# Single substitutions in an antibody Fv designed against a DUF4263 domain-containing protein

The target was a DUF4263 domain-containing protein from Gammaproteobacteria.

Target sequence: MAIDDFKHILMFQSHETENVFHELIEKHPILLDVYGHCESKPKLRYPQGELSPIGKSYLEPDFIVSYSDQSYKLVELERASKNVVTRQGQPRAEVGQAIFQTAEWVHYIREHYGLIRSRYPGIHTKYKTSVIMSRSTQASFRGVTDMNRYKELVIQQFSIDEILTYDDLFDRACTAYTILTGLSPHRI

Starting Fv, numbered sequentially along each chain: VH: QVQLQESGPGLVKPSETLSLTCTVSGYSISDGGDWGWIRQPPGKGLEWIGSIDGSGNTNYNPSLKTRVTISVDTSKNQFSLKLSSVTAADTAVYYCARIVTFKEPFSPPTLILVDIWGQGTMVTVSS VL: QSALTQPPSASGSPGQSVTISCTGTSSLVEYMGLVSWYQQHPGKAPKLMIYEASFRFSGVPDRFSGSKSGNTASLTVSGLQAEDEADYYCSSATDDNELVFGGGTKLTVL

This is the structural model for those sequences.
């Protein structure tokens, strides 16, 4: 059902914009997170007369996931077709651009928590940032021998809590399904 | 929305190199994907020739690999086939194709299929 | 490659069901759940009908169905119609990441 729709998009529509994944997650929020409440495209507005450091009047994470303990996950989706690694082994610019957007959200929260405290109580101290982009393929991770360790280097080098491919998210969804149905999953 | 169109000479002399180009519209080859060539001799079945991904990694049919070169030109959003030392046995309709490759994480075999085909172009090898 | 074997022909009358088999060599047993089926009308490019043995591709009528058992995948065309007269090819990957096709089956609608 939802997992089959996800696989179909991965197989046939990965060259589309990230909207195909965004719409899928709006229809089936459990694909993004089993436990939290997913809010799609919330706006974090700057006060009148103020712009972000790069001139934006508001920020718009793809999702904010809210949990019952007043913790949060802020999520950015990027295209599945974007490669992650340059020929020289460094993250491509698009990775840095996506992470920079999450850093803008963190900066906003630090400066303007008072504007959003009624919507997101506690977000200034209990949040994680997540980027979902690319595929787990040799083309996306050219020359990398261990994709998971490479993603750990990216997390360590940048102020980001999580970087996933859409294949990583798909695996999480399959794992959650197996646990809920009582099937015995193969785990990493 | 993704469309593939073959172009190239319809007649090639024996021992020469068959050269075809596929123009991709609707998507950028530089953003990934697998792109391939399949041929069909008149009245015969389909034969996979090979493929190339967005990073330039190639995968060739072992029976043809000594004669096959597949390449990309990202500036023109094209990929190409060169087949050297042709004979009459290489007379066929040549299709360019979008190849879908999918491997579930931590799972066994990789799925490979063709979801988009070009129109095909007839190439005749004749003296 | 003859790693996938199809009958060269099949036939049926309008409204009947016809099944086309695709049998892999022993090395392909694990791949028979990943078989795809293509339909090709004369003078036209093939088009994808079924993938992963049993899933219909977008826009394919419900009367086309696929299944697999052991090292054999099957395409069934029910409620046979004149436009179903075409060549049908199965395909799969190998463990060397090669794409292989069956020899094709000419389906005739009587």
């Amino acid at each position: 059902m939802a997992i089959d729709d996800f696989k179909h998009i991965l197989m046939f529509q990965s060259h589309e914009t990230e909207n195909v994944f965004h719409e899928l997650i709006e229809k089936h929020p459990i694909l993004l997170d089993v436990y939290g409440h997913c809010e799609s495209k919330p706006k974090l507005r700057y006060p009148q007369g103020e712009l972000s450091p790069i001139g934006k009047s508001y920020l718009e994470p793809d999702f904010i996931v809210s949990y019952s303990d007043q913790s949060y996950k802020l999520v950015e989706l990027e295209r599945a077709s974007k490669n992650v690694v340059t020929r020289q082994g460094q993250p491509r610019a698009e990775v840095g651009q996506a992470i920079f957007q999450t850093a803008e959200w963190v900066h906003y929260i630090r400066e303007h928590y008072g504007l959003i405290r009624s919507r997101y109580p506690g977000i200034h101290t209990k949040y994680k940032t997540s980027v979902i982009m690319s595929r787990s393929t040799q083309a996306s991770f050219r020359g990398v021998t261990d994709m998971n360790r490479y993603k750990e280097l990216v997390i360590q080098q940048f102020s980001i809590d999580e970087i996933l491919t859409y294949d990583d998210l798909f695996d999480r969804a399959c794992t959650a399904y197996t646990i809920l149905t009582g099937l015995s999953p193969h785990r990493i | 929305q993704v469309q593939l169109q073959e172009s190239g000479p319809g007649l090639v002399k024996p021992s020469e190199t068959l050269s075809l180009t596929c123009t991709v519209s609707g998507y950028s080859i530089s953003d990934g994907g697998d792109w391939g060539w399949i041929r069909q001799p008149p009245g015969k079945g389909l034969e996979w020739i090979g493929s190339i991904d967005g990073s330039g990694n190639t995968n060739y049919n072992p029976s043809l690999k000594t004669r096959v070169t597949i390449s990309v030109d990202t500036s023109k959003n094209q990929f190409s086939l060169k087949l050297s030392s042709v004979t009459a046995a290489d007379t066929a309709v040549y299709y360019c194709a979008r190849i879908v490759t999918f491997k579930e994480p931590f799972s066994p075999p990789t799925l490979i299929l063709v979801d988009i085909w070009g129109q095909g172009t007839m190439v005749t090898v004749s003296s | 490659q003859s790693a996938l074997t199809q009958p060269p022909s099949a036939s049926g009358s309008p409204g009947q069901s016809v099944t086309i088999s695709c049998t892999g060599t022993s090395s392909l047993v694990e791949y028979m759940g990943l078989v795809s089926w293509y339909q090709q009308h004369p003078g036209k490019a093939p088009k994808l009908m079924i993938y992963e043995a049993s899933f219909r591709f977008s826009g394919v009528p419900d009367r086309f169905s696929g299944s697999k058992s052991g090292n054999t995948a099957s395409l069934t065309v029910s409620g046979l119609q004149a436009e179903d007269e075409a060549d049908y090819y199965c395909s799969s990957a190998t463990d060397d990441n090669e794409l292989v096709f069956g020899g094709g089956t000419k389906l005739t609608v009587l």

All structures were predicted, and effects on binding were judged from a model's score for the interface rather than measured.

## Trial 1: VL Y51E

The framework substitution VL Y51E sent computed binding far below that of the starting design and was discarded. Tyr51 had rested against Met11 and Phe12 on a target helix, whereas the glutamate variant could not be placed on the target with confidence. A charged carboxylate was probably a poor replacement for an aromatic ring over these nonpolar side chains.

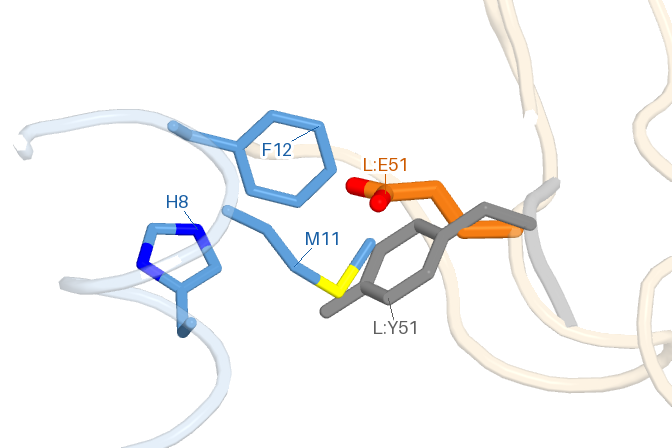
VL Y51E laid onto the earlier design's pose, with the old side chain in gray, the new one in orange and target His8, Met11 and Phe12 in blue. Here and below, any dashes link polar atoms that lie close in one sampled model; the discussion ignores those that don't recur across predictions.

## Trial 2: VH G33L

VH G33L, in CDR-H1, was inferior to the starting design by the score and was not kept. Gly33 had made no consistent target contact, and the leucine only grazed target Met11. VH Glu104 and Phe106 gained packing against target Lys7 and Cys174, respectively, but VH Arg98 lost its hydrogen bonds to target Phe12 and His15. The added bulk may have shifted CDR-H3 at a cost that the new packing did not repay.

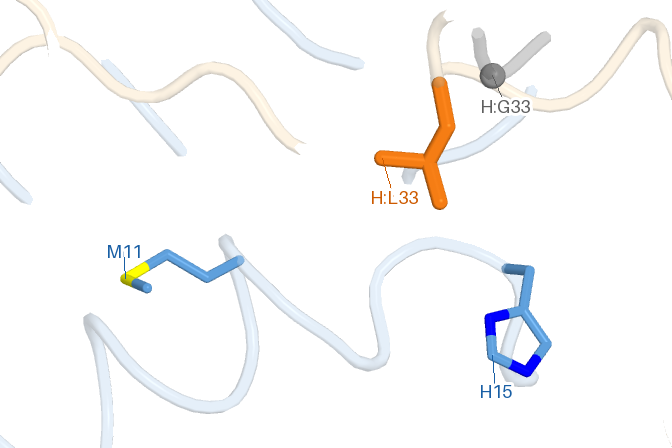
VH G33L with target Met11 and His15.

## Trial 3: VH P105R

Computed binding was essentially unchanged by VH P105R in CDR-H3, so the starting design was retained. Pro105 had lain against target Phe170 and Asp171. Arginine kept only the Asp171 contact and formed no salt bridge despite its complementary charge. A new hydrogen bond from VH Glu104 to target His186 may have offset the lost packing.

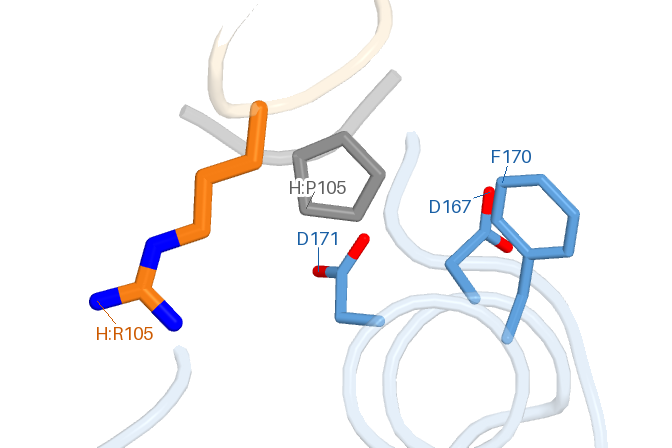
VH P105R with target Asp167, Phe170 and Asp171.

## Trial 4: VH F102H

With VH F102H in CDR-H3, computed binding fell steeply relative to the starting design, and the substitution was dropped. Phe102 had nestled among target Lys7, Leu10, Met11 and Phe170, spanning two helical segments. No reliable binding geometry emerged with histidine, whose smaller, more polar ring presumably suited this largely hydrophobic site poorly.

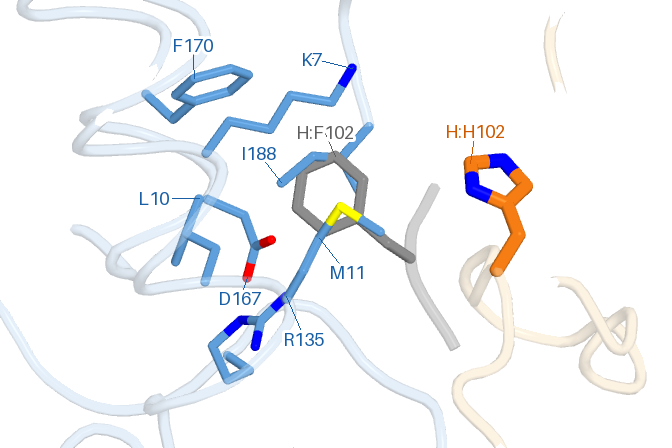
VH F102H with nearby target residues, including Lys7, Leu10, Met11 and Phe170.

## Trial 5: VH Y27K

The CDR-H1 substitution VH Y27K was far inferior by the score, leaving the starting design in place. Tyr27 had packed against His15 in a target loop, but the position of the lysine variant on the target was uncertain. A flexible, charged chain likely could not replace the flat surface that tyrosine offered to the histidine ring.

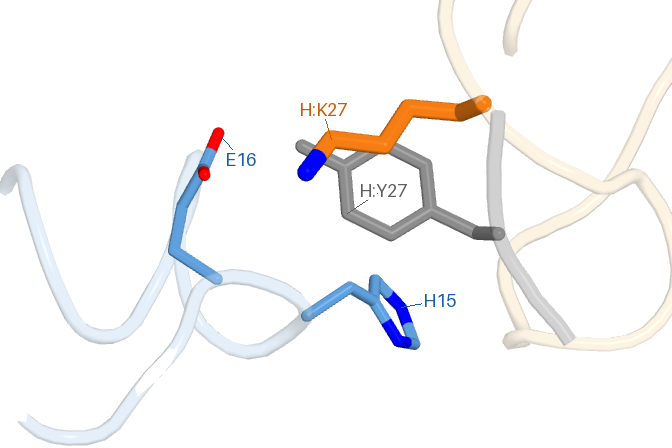
VH Y27K with target His15 and Glu16.

## Trial 6: VH D53W

VH D53W, in CDR-H2, scored about level with the starting design and was not adopted. Asp53 had only brushed target Ala139, and tryptophan found no consistent partner, although VH Ser55 gained packing against target Gln138. The position appeared peripheral enough to accept a large ring without benefiting from it.

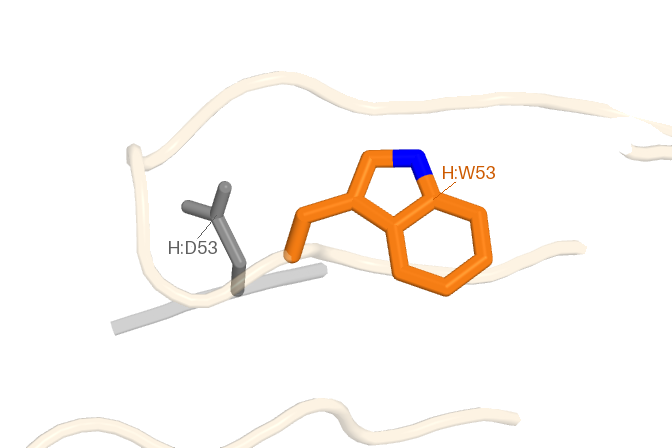
VH D53W, with the old binder laid onto the new pose and no target residue close enough to be drawn.

## Trial 7: VH P105Y

Introducing VH P105Y into CDR-H3 made little difference to computed binding, and the starting design remained the best design so far. Tyrosine kept proline's contact with target Asp171, exchanged Phe170 for Cys174 and formed a hydrogen bond to Thr175. As with arginine, this looked like a trade between contacts of similar value along the same target helix.

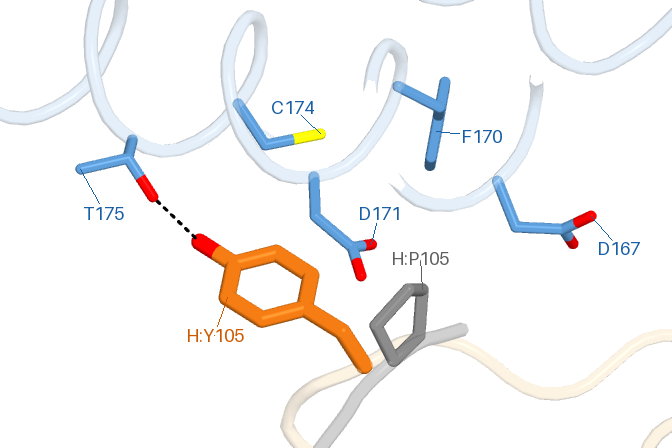
VH P105Y with target Asp167, Phe170, Asp171, Cys174 and Thr175.

## Trial 8: VH R98G

Computed binding went down from the starting level with VH R98G, at the base of CDR-H3, and the variant was set aside. Arg98 had formed hydrogen bonds to target His15 and the backbone of target Phe12, which glycine had no side chain to reach. New packing of VH Glu104 against target Lys7 and of VL Tyr51 against target His8 apparently did not compensate.

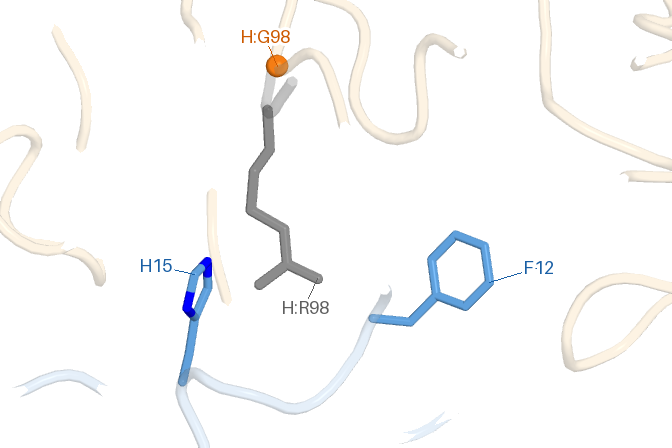
VH R98G with target Phe12 and His15.

## Trial 9: VH F102N

By the score, VH F102N in CDR-H3 was greatly inferior to the starting design, which was retained. The packing of Phe102 against target Lys7, Leu10, Met11 and Phe170 gave way to a complex that could not be modelled reliably. Asparagine, like histidine, is smaller and more polar than phenylalanine, so both results suggested a need for a large hydrophobic side chain here.

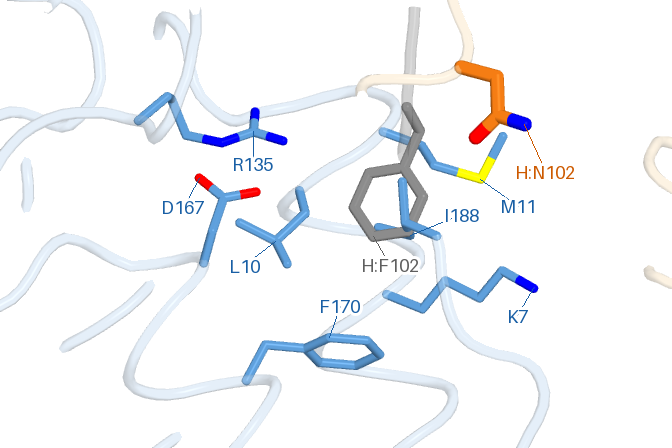
VH F102N with nearby target residues, including Lys7, Leu10, Met11 and Phe170.

## Trial 10: VH R98L

VH R98L, in CDR-H3, lowered computed binding sharply against the starting design and was rejected. The leucine side chain could not supply arginine's hydrogen bonds to target Phe12 and His15, and no dependable pose was predicted. Loss of this polar anchor plausibly harmed both the glycine and leucine variants, but the contacts did not explain why leucine fared worse.

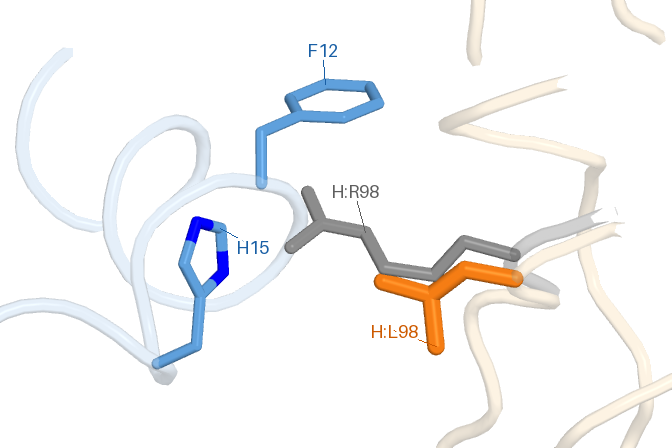
VH R98L with target Phe12 and His15.

## Trial 11: VL E52W

A large drop in computed binding followed VL E52W in CDR-L2, so the starting design stood. Glu52 had formed a salt bridge with target Lys7, whereas the tryptophan variant had no well-defined placement. Either the lost charge pairing or the bulk of the indole could have been responsible.

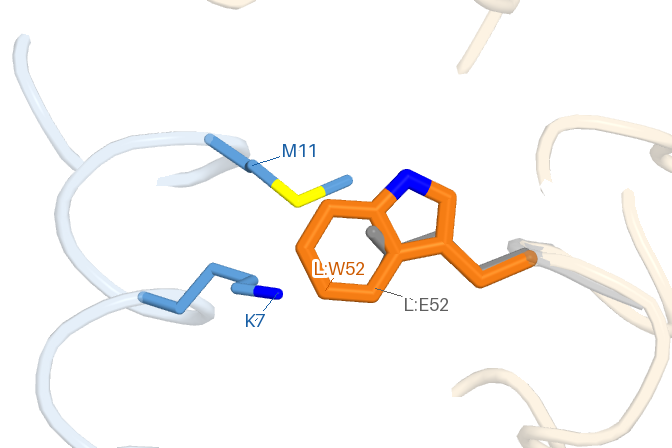
VL E52W laid onto the earlier design's pose, with target Lys7 and Met11.

## Trial 12: VH G32L

VH G32L, in CDR-H1, was superior to the starting design by the score and was carried forward. Gly32 had only skimmed target Ser81. Leucine packed against target loop residues Ser81, Lys82, Asn83 and Arg135 and helical residues Ala139 and Ser140, and its backbone formed a hydrogen bond with that of Ser81. Nearby, VH Tyr27 and Asp31 gained packing against target Ser81 and Lys82, respectively.

The leucine probably filled space that glycine had left empty and helped seat CDR-H1. Although its target neighbours were mostly polar, such residues still offer backbone and aliphatic atoms for a nonpolar side chain to rest against.

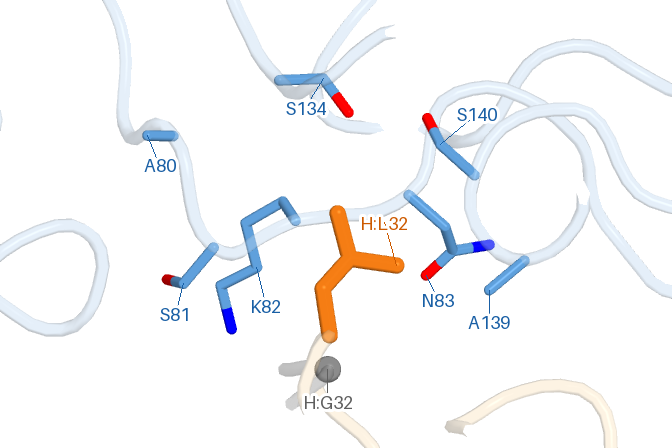
VH G32L with target Ala80, Ser81, Lys82, Asn83, Ser134, Ala139 and Ser140.

## Trial 13: VH F106L

Adding VH F106L to CDR-H3 of the G32L design left computed binding about where it was, and the substitution was not kept. Neither phenylalanine nor leucine held a persistent target contact, which suggested that this ring contributed little to the interface.

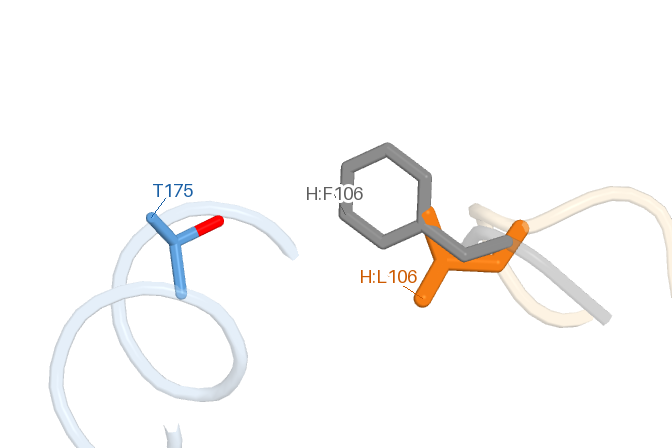
VH F106L with target Thr175.

## Trial 14: VH D115V

VH D115V, near the end of CDR-H3, proved far inferior by the score, and the G32L design remained the best design so far. Valine lay against target Phe12, as aspartate had. The losses occurred elsewhere: VH Val2 no longer packed against target His15, nor VH Tyr27 and Asp31 against target Ser81. Aspartate may have supported the loop arrangement behind those contacts, a role that valine could not fill despite seeming a better match for an aromatic partner.

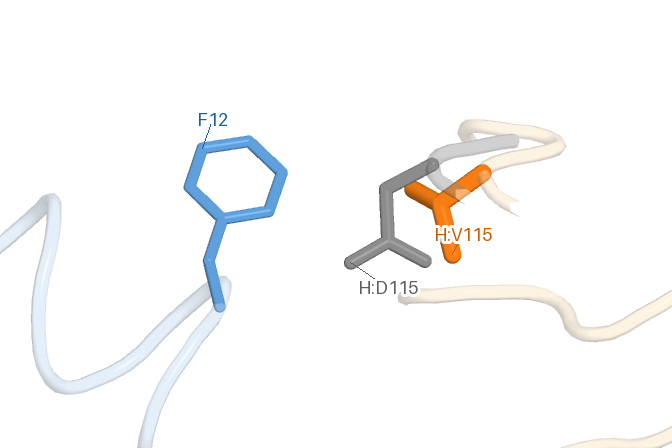
VH D115V with target Phe12.

## Trial 15: VH P109L

Computed binding went up when VH P109L was added to CDR-H3 of the G32L design, and the substitution was kept. Neither proline nor leucine engaged the target consistently, so the contacts did not account for the gain. An indirect effect of releasing proline's backbone constraint was possible but not demonstrated.

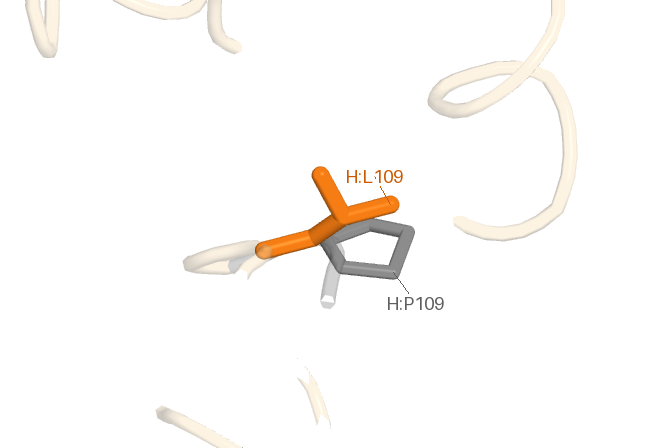
VH P109L, with no target residue close enough to be drawn.

## Final design and target preferences

The best design overall combined VH G32L and VH P109L. It was far superior to the starting design by the score, and its interface was predicted with confidence.

Final Fv: VH: QVQLQESGPGLVKPSETLSLTCTVSGYSISDLGDWGWIRQPPGKGLEWIGSIDGSGNTNYNPSLKTRVTISVDTSKNQFSLKLSSVTAADTAVYYCARIVTFKEPFSPLTLILVDIWGQGTMVTVSS VL: QSALTQPPSASGSPGQSVTISCTGTSSLVEYMGLVSWYQQHPGKAPKLMIYEASFRFSGVPDRFSGSKSGNTASLTVSGLQAEDEADYYCSSATDDNELVFGGGTKLTVL

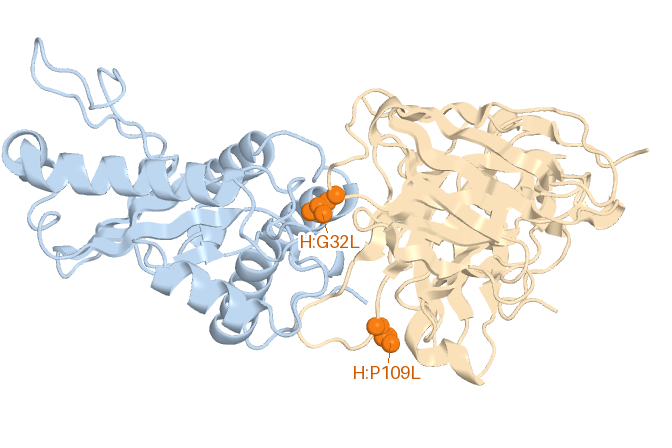
The whole final complex, with the target in pale blue, the binder in pale orange and the VH G32L and P109L side chains as orange spheres.

The predictions favored hydrophobic and aromatic cover for the target helix bearing Met11 and Phe12. VH Phe102 and VL Tyr51 were central to this cover, alongside contacts from VH Val100, Leu111 and Leu113 and VL Leu48 and Phe57, which were not varied. Around that core, the preferred residues were arginine at VH 98 for hydrogen bonds to target Phe12 and His15, tyrosine at VH 27 against target His15, glutamate at VL 52 opposite target Lys7, and aspartate at VH 115. Leucine was favored at VH 32, where it extended the interface across target Ser81 to Asn83 and Ala139, and at VH 109, for no evident reason in the contacts.

The predictions argued against smaller polar or charged replacements for the key aromatic residues, nonpolar replacements for VH Arg98, VH Asp115 or VL Glu52, and leucine's bulk at VH 33. The substitutions tried at VH 53, 105 and 106 were tolerated but offered no clear gain in computed binding.